# Shaping a minibinder against a Paenibacillus peptidase

A proline just past the end of a β strand marks this site on a prolyl oligopeptidase family serine peptidase from Paenibacillus. Beside the strand runs a helix bearing leucines and polar side chains.

Target sequence: MGGYGAWDLAIKYPERFAALVPICGGGTPEKAQILKNTPVWAFHGAKDDIVPLHETLNMVEALKQCEGNVKLSIYPDAGHDLTETYNNPMLYDWFLQHTR

Starting binder, 85 residues: RRRLTRARRRRFFRSMPPSMQRAIERAREVFRENGFRERALLISFYAEDEDEDEPIPIYAVFLPDGDVELFEDEEDADAFAREVN

Structure prediction before any mutation:
Amino acid sequence: MGGYGAWDLAIKYPERFAALVPICGGGTPEKAQILKNTPVWAFHGAKDDIVPLHETLNMVEALKQCEGNVKLSIYPDAGHDLTETYNNPMLYDWFLQHTR
Amino acid sequence: RRRLTRARRRRFFRSMPPSMQRAIERAREVFRENGFRERALLISFYAEDEDEDEPIPIYAVFLPDGDVELFEDEEDADAFAREVN
């Protein structure tokens, strides 16, 4: 289940996630406040023609409006199959900082 | 000290891969279509580098007026975004 599943599952069970890394997905911005205490780092490929970039941007903006802890990174050359996140060393360090 | 000056920002933007420039402009267009925003938004962009194994991020602060400020250092970009907000 791609990025939509990550957003949806975390909204359903926010207490189960110390941190969330949605990749190339979107959710329901109206429910973003449920995640205001969950660190989120979202990723999206700029060339994704399956899930438009605005899906992620809308979620990130909604989290910012409720003062959530959210970061967003975009890969200009990537489409929907975004595997470059596995090579991001800053993600590794970020994840360690937010494990419960 | 790691902040790009105005002249360096212009030279830095011109040296970016075309795909990076397009991605930044795409994000600007999405924010414009979403309507009014009151806060600056910091987004990192990871360009592919054929000569290196690790991606090198560029930090862009999207301003409420539609302009974008670019940084090589996340701390500098974050400080700038906080100053604007």
């Amino acid at each position: 289940m791609g990025g939509y599943g990550a957003w949806d599952l975390a909204i359903k069970y926010p207490e189960r996630f110390a941190a969330l890394v949605p990749i190339c997905g979107g959710g329901t911005p109206e429910k973003a406040q449920i995640l205001k205490n969950t660190p989120v780092w979202a990723f999206h490929g700029a060339k994704d023609d399956i899930v438009p970039l605005h899906e992620t941007l809308n979620m990130v903006e909604a989290l910012k409006q409720c003062e959530g802890n959210v970061k967003l990174s975009i890969y200009p050359d990537a489409g929907h199959d975004l595997t470059e996140t596995y090579n991001n060393p800053m993600l590794y360090d970020w994840f360690l900082q937010h494990t419960r | 000290r790691r902040r790009l000056t105005r002249a360096r920002r212009r030279r830095f933007f011109r040296s970016m891969p075309p795909s990076m420039q397009r991605a930044i402009e795409r994000a600007r267009e999405v924010f414009r279509e979403n309507g009014f925003r009151e806060r600056a938004l910091l987004i990192s962009f990871y360009a592919e580098d054929e000569d290196e194994d690790e991606p090198i991020p560029i930090y862009a602060v999207f301003l409420p007026d539609g302009d974008v400020e670019l940084f090589e250092d996340e701390e500098d970009a974050d400080a700038f975004a906080r100053e604007v907000n």

All structures here are predictions, and every outcome is computed from their interfaces, not measured. Each design makes substitutions in the baseline, the best binder so far.

## 1. R37H, L41V, F45L and Y46L

What happens when the binder's first strand and the preceding loop change together?

Result: These substitutions are predicted to destabilize the complex severely, and no reliable binding arrangement emerges. In the baseline, binder L41 meets target K64, F45 rests on target I74 and P76, and Y46 touches target S73, Y75 and N88. Binder R37 only grazes target E61. Smaller side chains may leave the strand poorly supported, but no single substitution can be blamed.

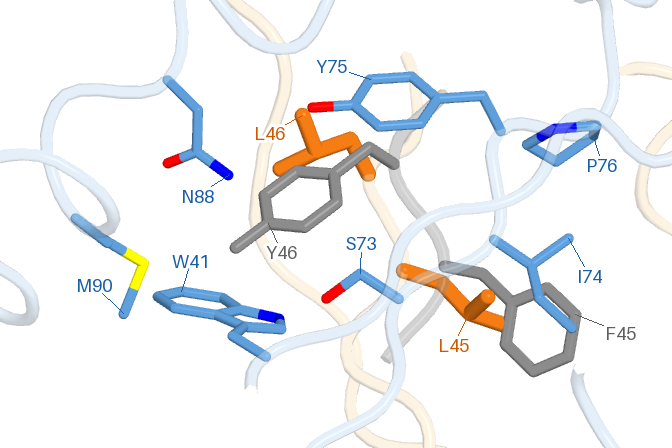
Y46L and F45L laid onto the earlier pose near target S73, I74, Y75 and P76, with old side chains gray, new ones orange and target residues blue. Here and below, any dashes link polar atoms that lie close in one sampled model; the discussion ignores those that don't recur across predictions.

## 2. Y46M and P57K

How do methionine in the first strand and lysine in the second fare?

Result: Predicted stability is about the same, so the baseline stays. Binder M46 loses tyrosine's hydrogen bond to target N88 but still touches target S73 and Y75 and keeps the backbone bond to I74. Binder K57 gains contact with target M90. The tyrosine ring appears replaceable in this combination.

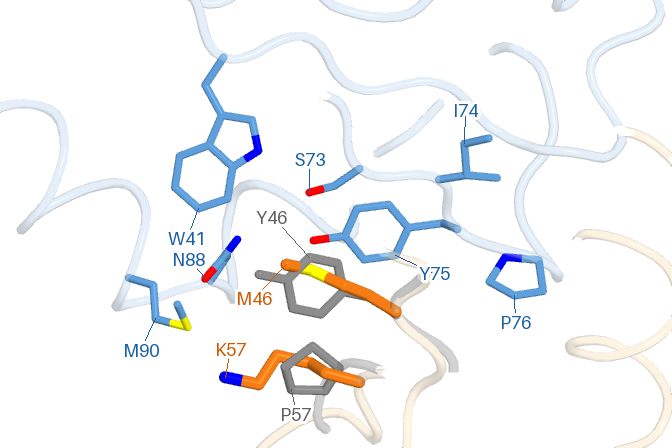
Y46M and P57K near target S73, Y75, N88 and M90.

## 3. S44T and A47G

What follows from adding a methyl group at one strand position and removing one at another?

Result: The pair is predicted to stabilize the complex and becomes the baseline. Binder T44 keeps the backbone hydrogen bonds to target L72 and I74, though serine's bond to S73 disappears. Binder G47, like alanine, only brushes target P76, while binder S19 gains contact with that proline. Threonine generally suits β strands, but the contacts do not clearly explain the gain or assign it to either substitution.

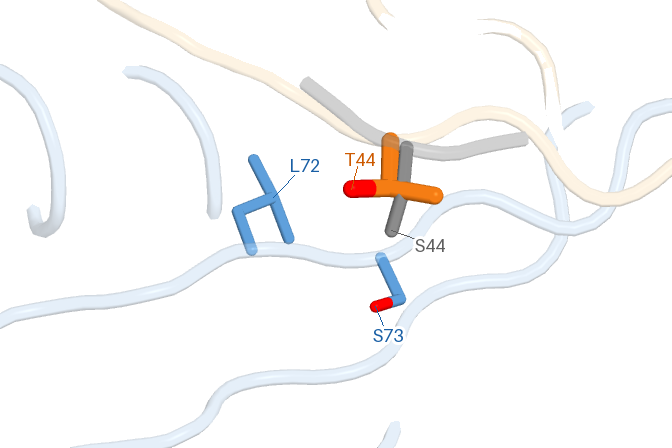
S44T beside target L72 and S73.

## 4. F31R

What does arginine do in place of a phenylalanine on the binder's second helix?

Result: The complex is predicted to be about as stable as before, and the baseline stands. Binder F31 lies against target L57 and E61, whereas R31 forms a salt bridge with E61 and leaves L57. The new charge pair may roughly offset the lost nonpolar contact.

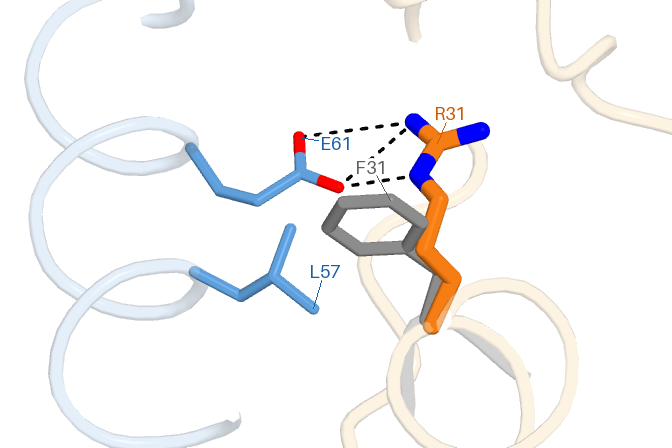
F31R beside target L57 and E61.

## 5. R37Y and T44M

How does the interface respond to tyrosine in the loop and methionine in the strand?

Result: A large destabilization is predicted, with no dependable placement of the binder. In the baseline, binder R37 forms a salt bridge with target E61, which tyrosine cannot make. Binder T44 pairs with the backbone of target L72 and I74, where a long methionine might crowd the strands. Either could be responsible.

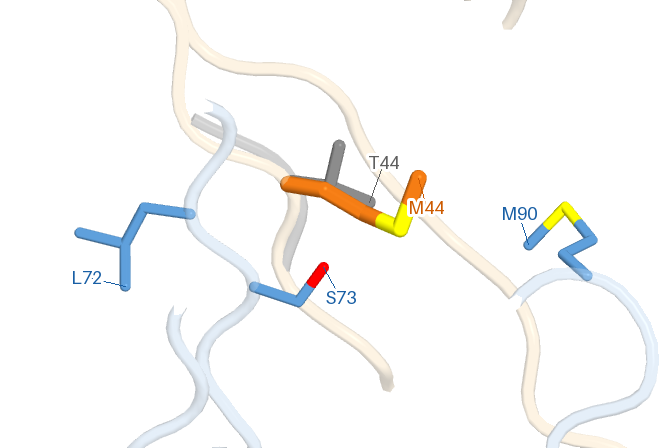
T44M near target L72, S73 and M90.

## 6. V30E

What is the effect of a carboxylate facing the target's helix?

Result: V30E is predicted to destabilize the complex and is dropped. Binder V30 touches target H54 and L57. Glutamate hydrogen-bonds to H54 and reaches target L53 but leaves L57, as do binder A27 and F31. The new bonds probably fail to repay the cost of placing a charge by these leucines and uncovering L57.

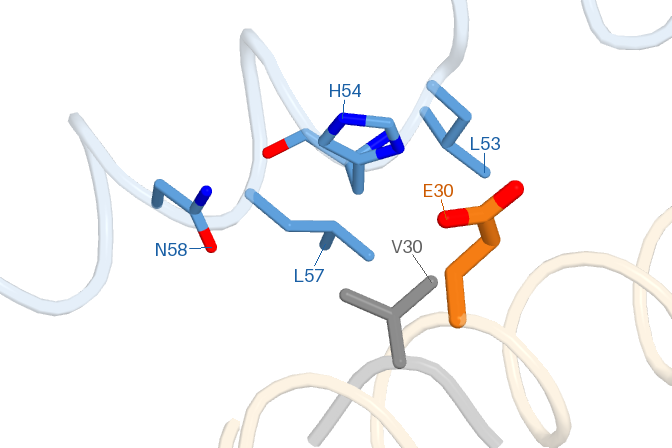
V30E among target L53, H54, L57 and N58.

## 7. A23V

What happens when the alanine facing the target's proline grows?

Result: This substitution is predicted to destabilize the complex strongly. Binder V23 retains alanine's contact with target P76 and adds target A46. However, binder S19 loses its packing against P76, A27 leaves target L57, and F31 leaves target E61. The branched side chain seems to wedge the helix out of position, so alanine stays.

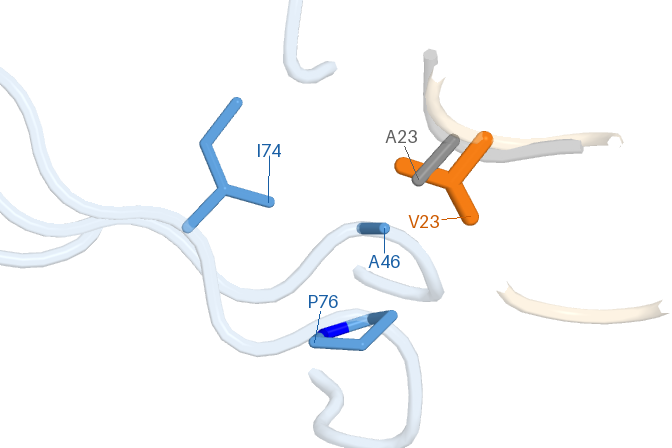
A23V near target A46, I74 and P76.

## 8. R26Y

How does tyrosine compare with arginine one helical turn further along?

Result: R26Y is predicted to stabilize the complex and enters the baseline. Binder R26 has no consistent partner, while Y26 lies against target L53, H54 and L57. A largely nonpolar side chain plausibly suits this leucine-rich patch better than a flexible, charged one.

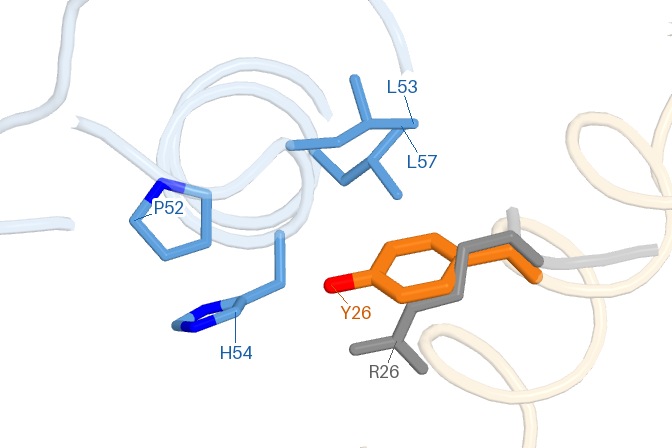
R26Y beside target P52, L53, H54 and L57.

## 9. S19F, A40D, L41Q and E48N

What comes of substitutions spread across helix, loop and strand?

Result: Together they are predicted to destabilize the complex greatly, leaving its arrangement uncertain. Phenylalanine cannot reproduce binder S19's hydrogen bond to target D77. Glutamine makes binder position 41 polar, where leucine meets target E61 and K64, and binder A40, barely reaching K64, becomes charged. E48N removes a like charge near target D77, but any benefit is hidden within the group.

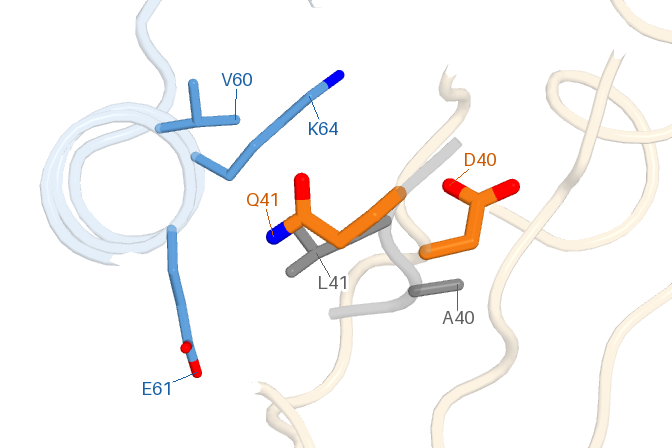
L41Q and A40D near target V60, E61 and K64.

## 10. R22A, A27V, T44A and Y46V

How does a set of alanines and valines perform?

Result: Predicted stability barely moves, and the baseline is retained. Binder position 22 makes no lasting contact either way, and V27 meets target L57 as alanine does. Binder A44 and V46 preserve the backbone bonds to target L72 and I74, with A44 touching target S73 and V46 touching Y75. Strand pairing seems to matter more than these exact side chains.

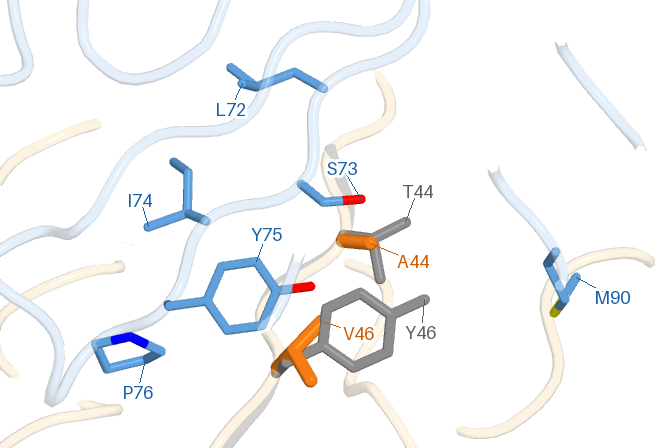
Y46V and T44A along target L72, S73, I74 and Y75.

## 11. N34L, Y46H, E48R and I56L

What do two leucines, a histidine and a charge reversal bring?

Result: The combination is predicted to stabilize the complex, and all of it is carried forward. Binder L34 trades hydrogen bonds to target N58 and E61 for packing against E61. Binder H46 keeps tyrosine's contacts and adds a hydrogen bond to target S73. E48R removes likely repulsion from target D77, although arginine hardly reaches it, and binder L56 has no steady partner. Binder R39 also gains contacts with target K64 and Q65. The credit cannot be divided among the substitutions.

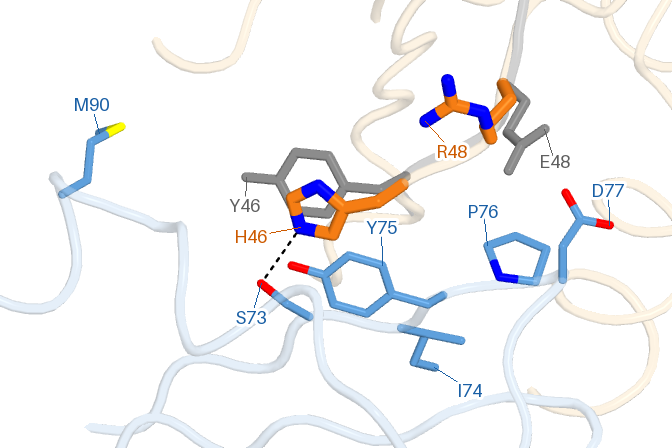
Y46H and E48R near target S73, Y75 and D77.

## 12. Y26I

What changes when isoleucine replaces the helix tyrosine?

Result: The prediction is essentially unchanged, and tyrosine stays. Binder I26 touches only target L53, giving up H54, L57 and a hydrogen bond to the H54 backbone. Covering L53 with a nonpolar group may therefore supply much of this position's value.

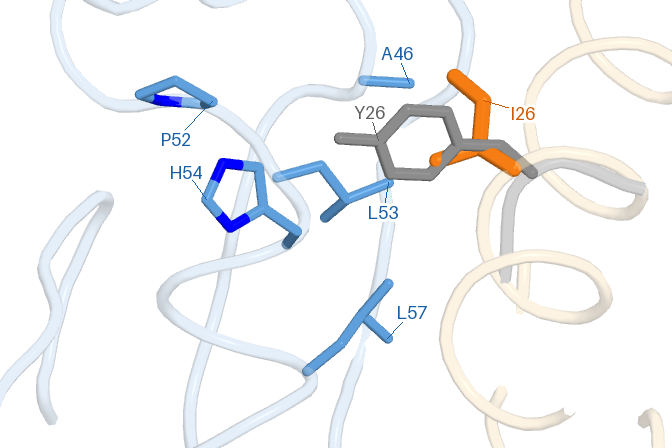
Y26I near target L53, H54 and L57.

## 13. V30Y and E33A

How do a larger side chain and a smaller one fare on the same helix?

Result: The pair is predicted to be neutral and is not kept. Binder Y30 maintains contact with target H54 and L57 and adds hydrogen bonds to N58, while binder A27 and F31 lose L57. These gains and losses may cancel. Binder position 33 has no regular target contact before or after.

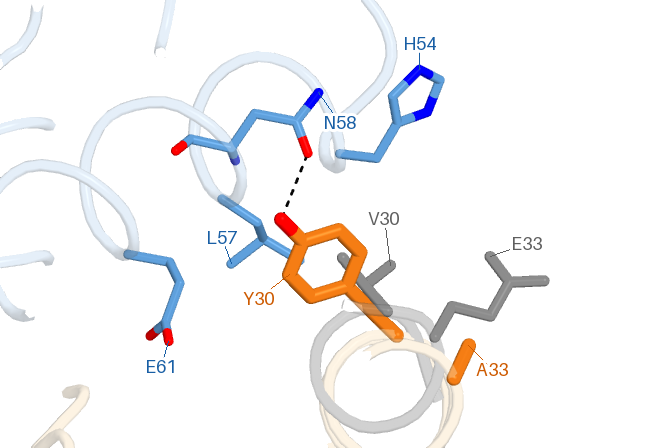
V30Y and E33A near target H54, L57, N58 and E61.

## 14. R3Y and L42M

What do substitutions near the N terminus and within the first strand accomplish?

Result: Stability is predicted to hold level, leaving the baseline in place. Neither binder position engages the target consistently, with old or new side chains. Although binder L42 lies between interface residues, strand side chains alternate direction, so it probably points away.

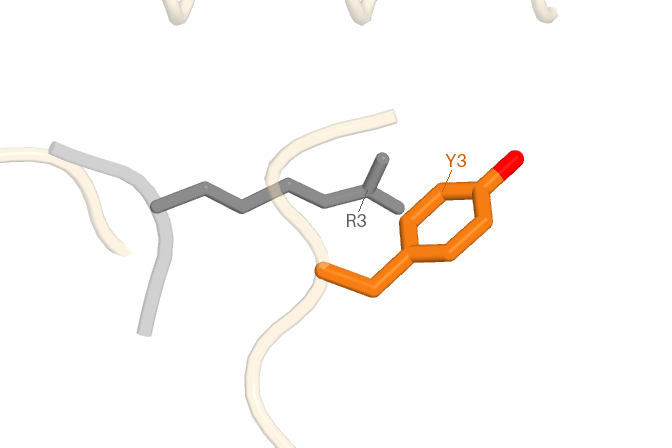
R3Y with the old binder laid onto the new pose, and no target residue close enough to draw.

## 15. D51E

What does lengthening an acidic loop residue do?

Result: No appreciable change is predicted, so aspartate remains. Binder position 51 keeps its charge, and neither side chain finds a stable partner on the target.

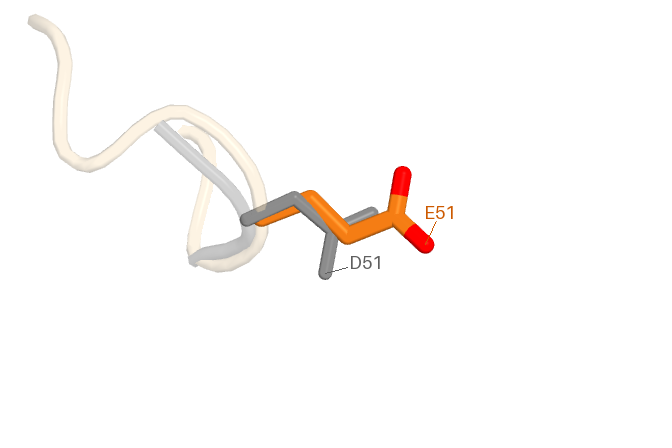
D51E, with no target residue near enough to show.

## 16. Y26W, R37K, R39M and I43M

What follows from exchanging several contact residues for related or flexible ones?

Result: The set is predicted to destabilize the complex sharply and is discarded. Binder K37 loses arginine's salt bridge to target E61. Binder M39 still touches target K64 and Q65 but loses the E67 salt bridge and the backbone bond to Q65. Binder W26 keeps target L53 and shifts from H54 and L57 toward A46, while M43 adds target L57 to its L72 and I74 contacts. The lost salt bridges are plausible causes, though neither is tested separately.

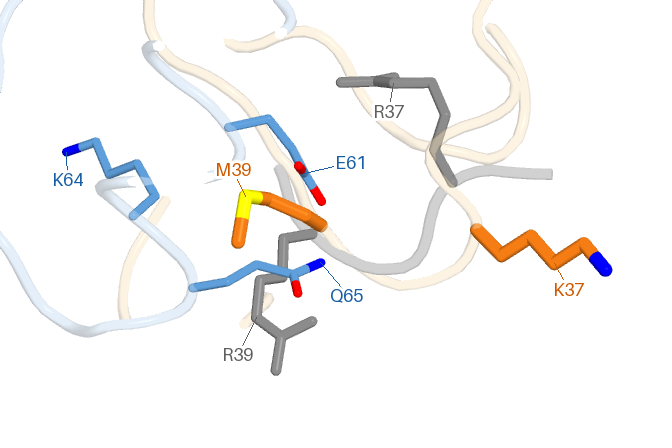
R39M and R37K near target E61, K64 and Q65, with the old binder laid onto the new pose.

## 17. R14S and V30Y

How does V30Y behave alongside a serine in the first helix?

Result: Predicted stability matches the baseline, which is kept. Binder position 14 has no persistent target contact as arginine or serine. Binder Y30 again bonds to target N58, and binder A27 and F31 again lose target L57.

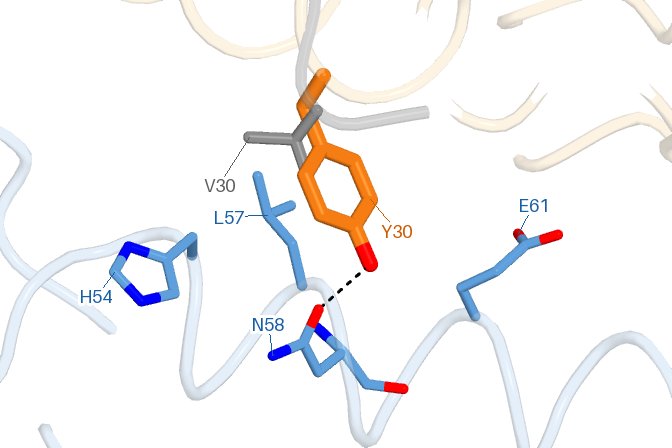
V30Y facing target H54, L57, N58 and E61.

## 18. V30Y

What does this tyrosine do alone?

Result: It is predicted neither to stabilize nor to destabilize the complex appreciably, so valine stays. Binder Y30 gains the bonds to target N58, while binder A27 loses target L57. Unlike glutamate, tyrosine is uncharged and still covers L57 itself, which may explain why it is tolerated.

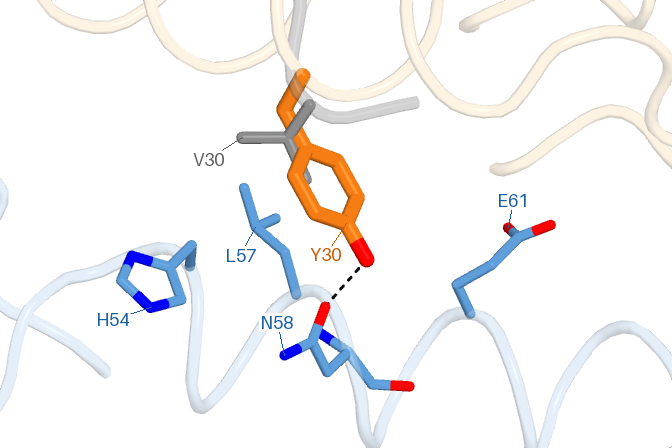
V30Y beside target H54, L57, N58 and E61.

## What this target wants

The best binder is design 11, which carries R26Y, N34L, S44T, Y46H, A47G, E48R and I56L. Its modelled interface is confident, and its complex is predicted to be far more stable than the starting one.

Final sequence: RRRLTRARRRRFFRSMPPSMQRAIEYAREVFRELGFRERALLITFHGRDEDEDEPLPIYAVFLPDGDVELFEDEEDADAFAREVN

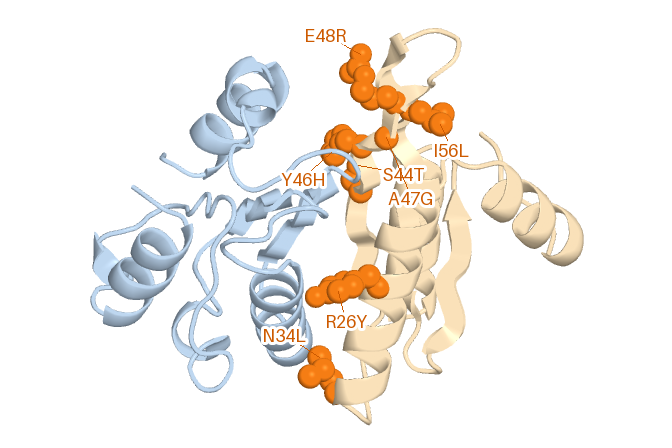
The final complex, with the target pale blue, the binder pale orange and side chains that differ from the start as orange spheres.

The predictions favor a binder strand paired through positions 44 and 46 with the backbone of target L72 and I74, with nonpolar binder I43 and F45 alongside. Small side chains suit position 44. Position 46 accepts several kinds, with histidine also bonding to target S73.

On the binder's helix, they favor a small residue at 23 against target P76, with M20 nearby and S19 bonding to target D77. Largely nonpolar residues at 26, 27 and 30 cover target L53, H54 and L57, and binder F31 and L34 extend the contact to target E61. Binder R37 and R39 pair with target E61 and E67, while binder L41 rests against target V60 and K64.

The clearest things to avoid are valine at binder position 23 and glutamate at 30. Replacing the loop arginines or L41 also looks risky, although that evidence comes only from combined substitutions. Extra hydrogen bonds alone do not ensure a predicted gain, especially when they displace existing packing.